# Designing a minibinder for a Methylocystis hirsuta nucleotidyltransferase domain protein

The target is the polymerase beta nucleotidyltransferase domain-containing protein of Methylocystis hirsuta.

Target sequence: MVGRAPPCYSYGAMQRKELRTRLKSKAPDLSSLGVEGLFVFGSVLDERETADSDIDFVADFREGALGLTSFFELETLLRILFSRKIDLTTREALAPALKDRVTKSMVRVF

Starting binder: NSAERRLEELAELFRKAIEEDNEEAVREALKKMARFVDEYEGDPSVLEMVLRHFEELRKMVEDKPELERLFDKFLFFFRMLLKKARKKAQ

Backbone model:
């Protein structure tokens, strides 16, 4: 029997759809903070992740919008929105050893 | 001066939150400090005071990995802002 997607779903795919839906509901707040994009990487994309795992985000801000206030307000927004531990970073703050791997594997969710 | 008084009050919020190992209170203090720092982004003398306070506070979280990560992220962006402020003062 052929013609259906795999009968089991991927936790990563389901998590991405849920992440996108919730983030869309906060689009005005994200825009107000200067957020141009949000990406996830790491264990949230993994089929074996538990619901208690951290969500790893990379944020892109428009030119001039990234600052201490906008960063920590975004972290707070994400933590409240998902009720989970959040690890927020930016491309600039990624450790050099991780930057290439993360950039290639991260998935846009806003 | 007013900035010094406000900064000392913020530092005390941090010390209390760290001593209680209260991550949420530390996060709230970080947001308040971020607003304070952004308010003074053009004043290197105030930002230098912030740096001195944060170096003392950072020592208090050395044995607390989650707080250590939060402090290191704050310090990363803070040092970028301080560098910009020093250049403008030249």

Every structure and outcome here is a computed prediction, with no binding measurement behind it.

## F77K + F78I

In the binder's fourth helix, F77 rests against target L66, L68, F71 and T90, and F78 against L68. How would binding shift with F77K + F78I?

It is predicted to weaken. K77 keeps only target L68, and I78 scarcely reaches it. A charged lysine probably suits this hydrophobic patch poorly, though either substitution could be responsible.

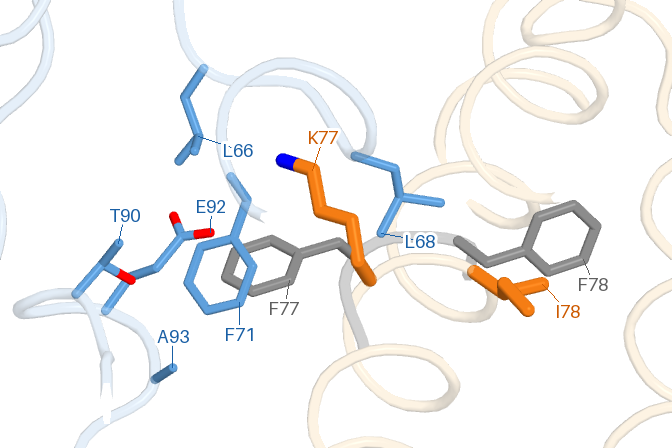
F77K + F78I near target L66, L68, F71 and T90, with old side chains gray, new ones orange and target residues blue. In every panel, a dashed line is a polar contact in that particular model; the discussion ignores those that don't recur across predictions.

## F77L

Back in the starting design, how would F77L alone change the interaction with that patch?

It likely wouldn't change the predicted binding. Leucine gives up target T90 but holds L66, L68 and F71, so an aromatic ring seems dispensable here. The starting design stays.

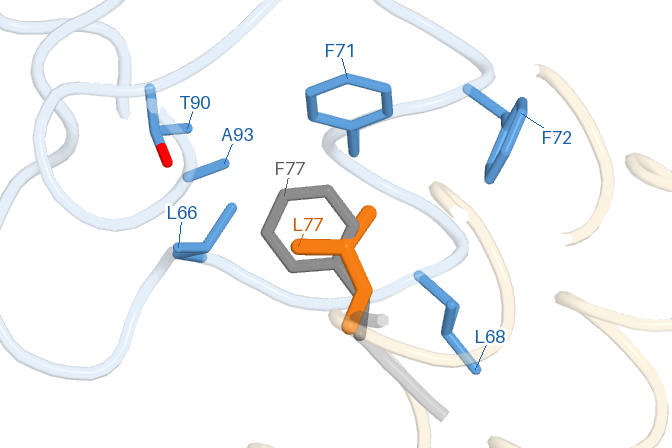
F77L beside target L66, L68, F71 and T90.

## F74V

Binder F74, on the same helix, lies against target L68 and F72. Is binding better after F74V, or not?

Not better: it is predicted to be worse. Valine keeps target F72 but loses L68, which binder L81 now touches. Valine is probably too short to bridge the pair.

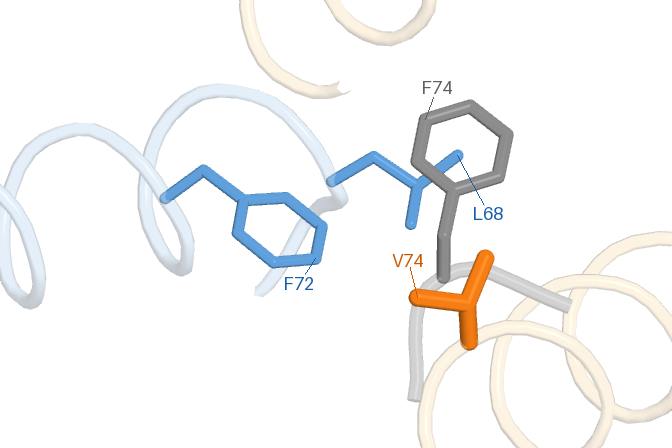
F74V with target L68 and F72.

## A34H + F76K

A34, in the binder's second helix, nestles against target L68 and makes a backbone hydrogen bond to T69. Binder F76 leans on target E92 and A93. Is A34H + F76K an upgrade?

No, a large predicted downgrade. The mutant finds no reliable pose, so its contacts cannot be read. Histidine may crowd a space that fits alanine, but the lysine's share is unknown.

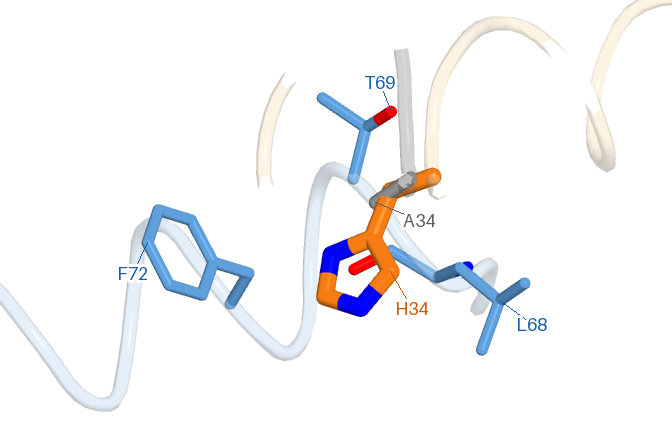
A34H near target L68, T69 and F72.

## A34P + F77E

Binder A34 and F77 both touch target L68, from different helices. Would you expect A34P + F77E to improve, impair or maintain binding?

It is predicted to impair it severely. The binder adopts a different pose, where neither new residue keeps a stable hold on the target. Proline tends to break helices, and glutamate brings charge to a hydrophobic patch; either could explain the loss.

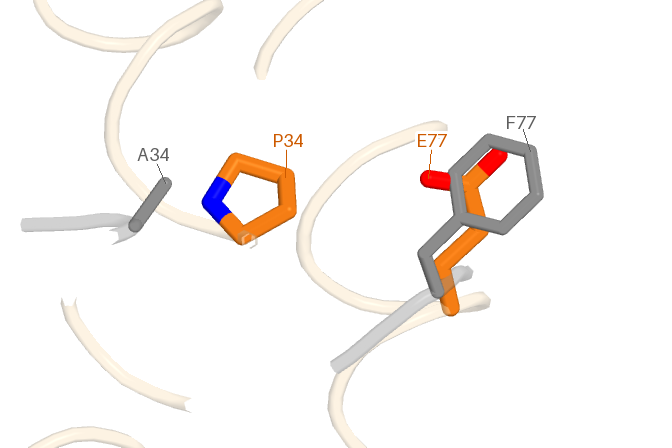
A34P + F77E, with the old binder overlaid on the new pose and no target residue near enough to draw.

## K31R + E66Y + K73Q

Binder K31 grazes target F72, E73 and T76. Binder E66 forms a salt bridge with target K85, while binder K73 forms one with target D87 and hydrogen-bonds to the L88 backbone. If K31R + E66Y + K73Q were the only difference, would binding remain the same?

No, it is expected to decrease. R31 hydrogen-bonds to target T76 but approaches the like-charged R79, and Y66 lies against target K85. Q73 keeps the backbone bond without the salt bridge. The lost charge pairs may matter, although no substitution is isolated.

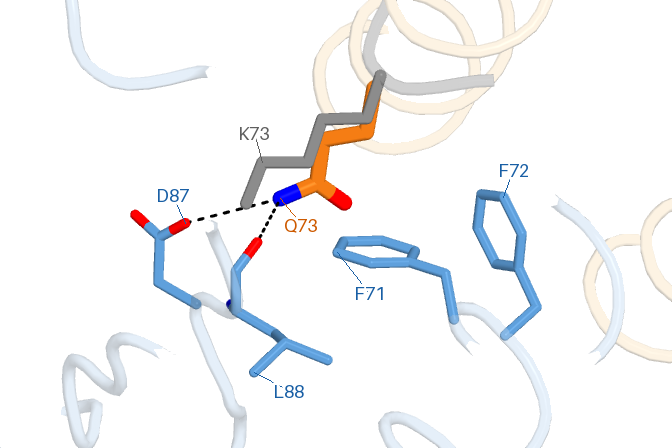
K73Q among target F71, F72, D87 and L88.

## E48A + E66Y + K73Q

Binder E48, in the third helix, has no lasting target contact, whereas E66 and K73 pair with target K85 and D87. How would binding shift with E48A + E66Y + K73Q?

It would likely weaken, by prediction. A48 stays clear of the target, Y66 only brushes K85, and Q73 meets F71 instead of D87 and L88. This mutant and the previous one share E66Y + K73Q, which casts suspicion on that pair without separating its members.

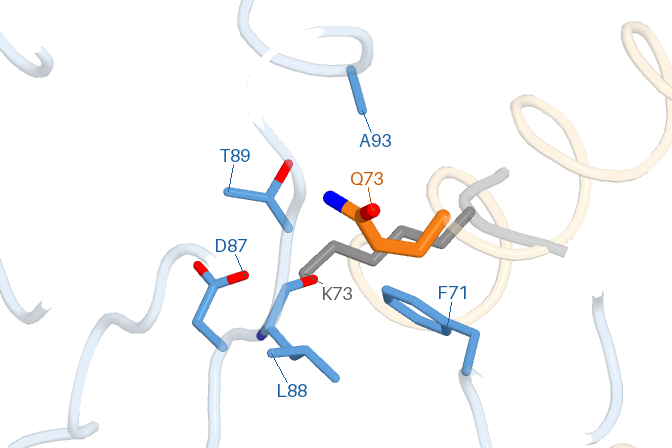
K73Q with target F71, D87 and L88.

## L30V

Binder L30, in the second helix, makes only glancing contact with target F72. How would L30V change the interaction?

It is predicted to strengthen it, making this the best design so far. V30 settles against target F72, and so does binder L70. The smaller side chain may let both helices close around the ring.

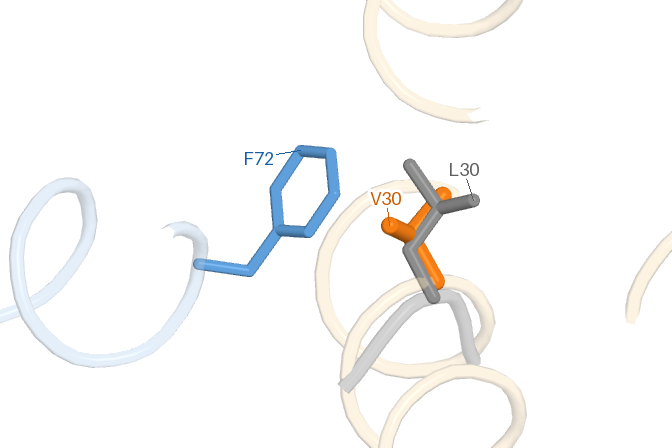
L30V beside target F72.

## R27H + E66Y

With V30 in place, binder R27 forms a salt bridge with target E75 but lies against the positive R79. Binder E66 now sits near the negative target D54. Is binding better after R27H + E66Y, or not?

Better, yes, in the prediction, and both substitutions are carried forward. H27 hydrogen-bonds to target E75 and still rests on R79, while Y66 lies along target K85. Salt bridges appear from binder E23 to target K85 and from binder K31 to target E73. Each substitution removes a like-charge encounter, a plausible source of the gain. E66Y has now appeared in both losses and a gain, so its company evidently matters.

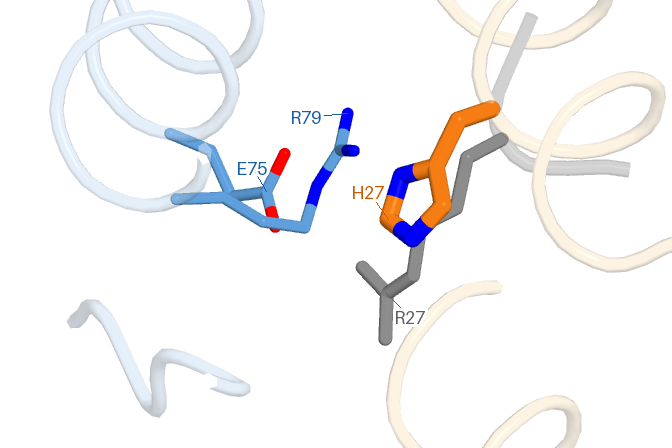
R27H with target E75 and R79.

## F74E

Binder F74 still spans target L68 and F72. Is F74E an upgrade on the best design so far?

No, a steep predicted downgrade. Glutamate touches only target F72, and binder K31 loses its salt bridge to target E73. Like valine, glutamate lets go of L68, and it also puts a charge against a nonpolar surface. The position appears to need hydrophobic bulk.

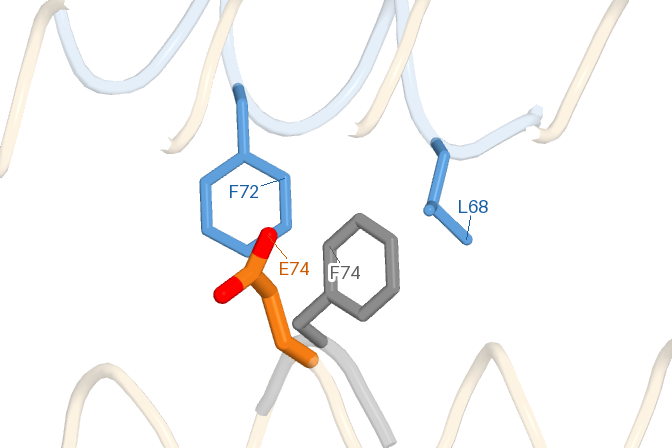
F74E with target L68 and F72.

## L70F + F77M + F78E

Binder L70 touches target F72, binder F77 covers target L66, L68 and F71, and binder F78 meets L68. Should L70F + F77M + F78E improve, impair or maintain binding?

It is expected to impair it greatly. F70 adds target E75 and M77 keeps the same partners, but E78 hardly reaches L68. Binder K31 also loses target E73 and T76. Charge beside L68 is a plausible culprit, though crowding by F70 cannot be excluded.

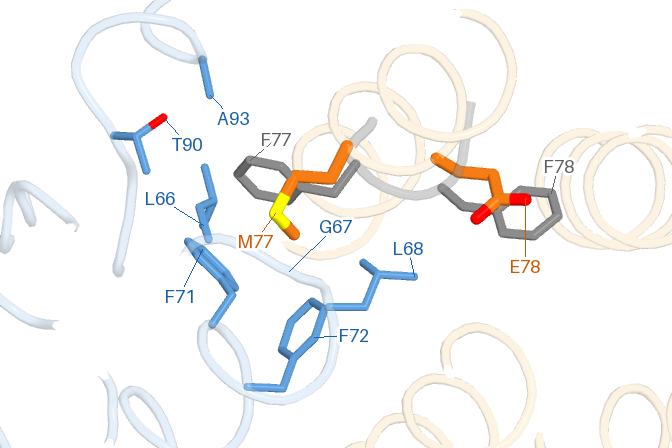
F77M + F78E near target L66, L68, F71 and F72.

## F77L

Binder F77 still covers target L66, L68 and F71, in a design that now carries L30V + R27H + E66Y. If F77L were the only difference, would binding remain the same?

Yes, predicted binding holds about level, and the substitution is not adopted here. Leucine reaches the same partners, again suggesting that nonpolar contact matters more than the ring.

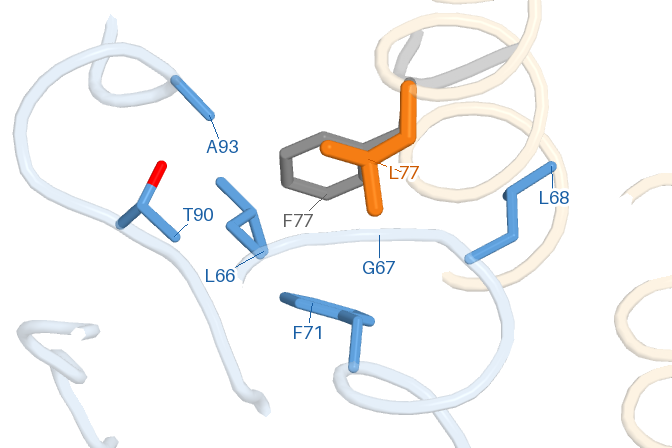
F77L against target L66, L68 and F71.

## E24V + F76M + F78H

Binder E24 forms a salt bridge with target R79, binder F76 touches target A93, and binder F78 touches target L68. How would binding shift with E24V + F76M + F78H?

The prediction is that it weakens. V24 has no stable partner, M76 keeps target A93, and H78 only skims L68. The lost salt bridge and the looser cover over L68 are both candidates. Isoleucine, glutamate and histidine at binder position 78 all lose close contact, though none is tested alone.

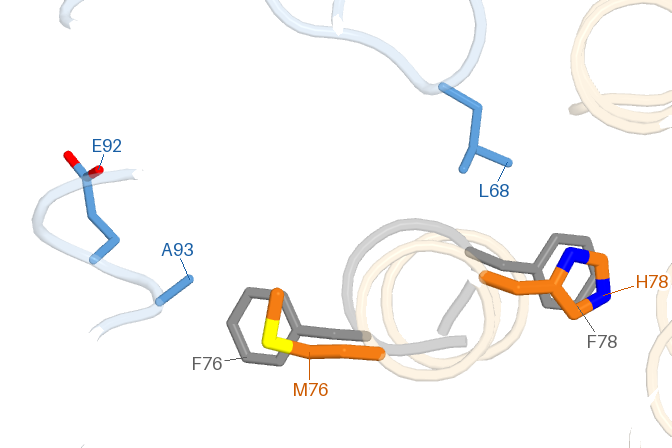
F76M + F78H near target L68, E92 and A93.

## K31R + F77L + M80K

Binder K31 lies against target F72 and T76 and pairs with E73. Binder F77 covers its hydrophobic patch, while nearby M80 has no stable target contact. How would K31R + F77L + M80K change the interaction?

It is predicted to strengthen it, and all three substitutions join the best design so far. K80 forms a salt bridge with target E92. R31 trades target E73 for a hydrogen bond to T76, despite nearing R79, and L77 keeps the patch covered. Since F77L alone makes little difference, the new polar contacts are the likelier explanation, but neither is isolated.

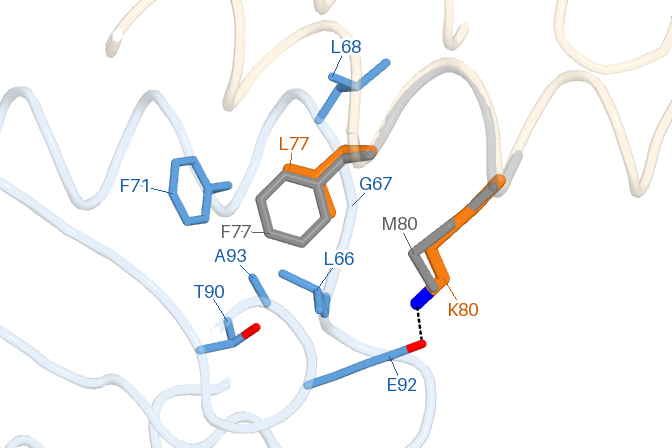
F77L + M80K near target L66, L68, F71 and E92.

## L13E + Y66E

Binder L13, in the first helix, makes no lasting target contact, and binder Y66 rests along target K85. Is binding better after L13E + Y66E, or not?

Not better; the modelled binding is worse. E66 forms a salt bridge with target K85 but also sits near D54, whose repulsion may offset it. E13 stays off the interface, yet could unsettle the binder's own fold.

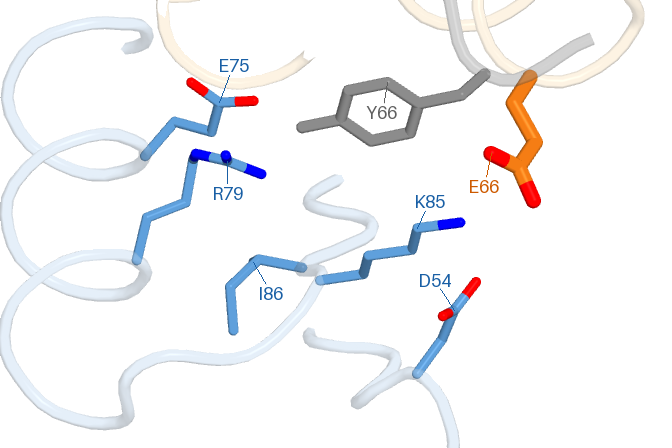
Y66E near target D54, K85 and I86.

## H27N + V30Y

Binder H27 hydrogen-bonds to target E75 and R79, and binder V30 sits against target F72. Is H27N + V30Y an upgrade?

No, it is predicted to be a major downgrade. Both new residues touch target F72, and the bonds from position 27 vanish. Binder E24 loses target R79, and binder Y66 loses target K85. Tyrosine may wedge the helix away, consistent with the gain from shrinking position 30, though asparagine may contribute.

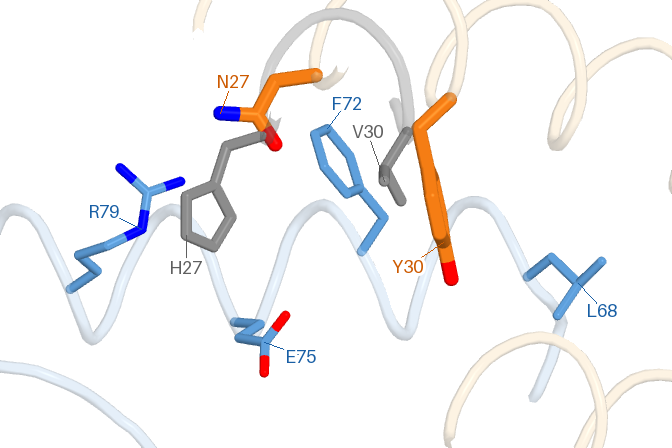
H27N + V30Y among target F72, E75 and R79.

## What this target wants from a binder

The best design overall carries R27H + L30V + K31R + E66Y + F77L + M80K. It is predicted to bind far better than the start, with a confidently modelled interface.

Final binder: NSAERRLEELAELFRKAIEEDNEEAVHEAVRKMARFVDEYEGDPSVLEMVLRHFEELRKMVEDKPYLERLFDKFLFLFRKLLKKARKKAQ

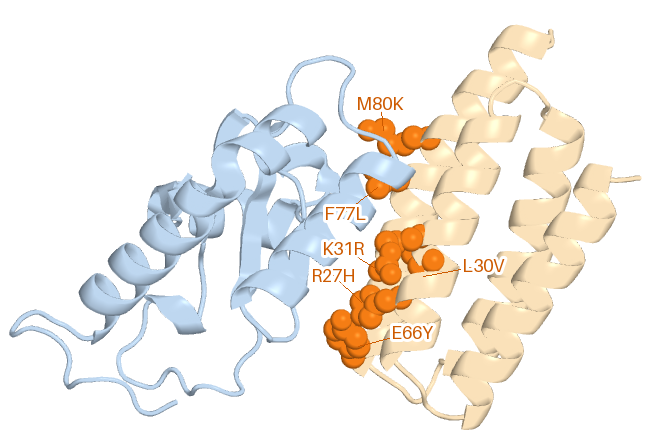
The final complex, with the target pale blue, the binder pale orange and changed side chains as orange spheres.

The predictions favor nonpolar cover over target L66, L68, F71 and F72, supplied by the binder's second and fourth helices. That means a large hydrophobic residue at binder position 74, leucine or phenylalanine at 77, and a compact valine at 30. The best design also retains A34, V37 and F78 against target L68, and L70 against target F72.

Around this patch, the predictions favor matched polar partners. Binder E23 and E24 pair with target K85 and R79, while binder R35, R69, K73 and K80 meet the acidic target residues E73, D54, D87 and E92. Binder H27, R31 and D38 supply hydrogen bonds, and binder Y66 offers an uncharged surface to target K85.

They disfavor a short or charged side chain at binder position 74. On the weaker evidence of combined substitutions, also avoid charge at 77 or 78, bulk at 30 or 34, proline at 34, glutamate at 66, and giving up the salt bridges of binder E24 and K73.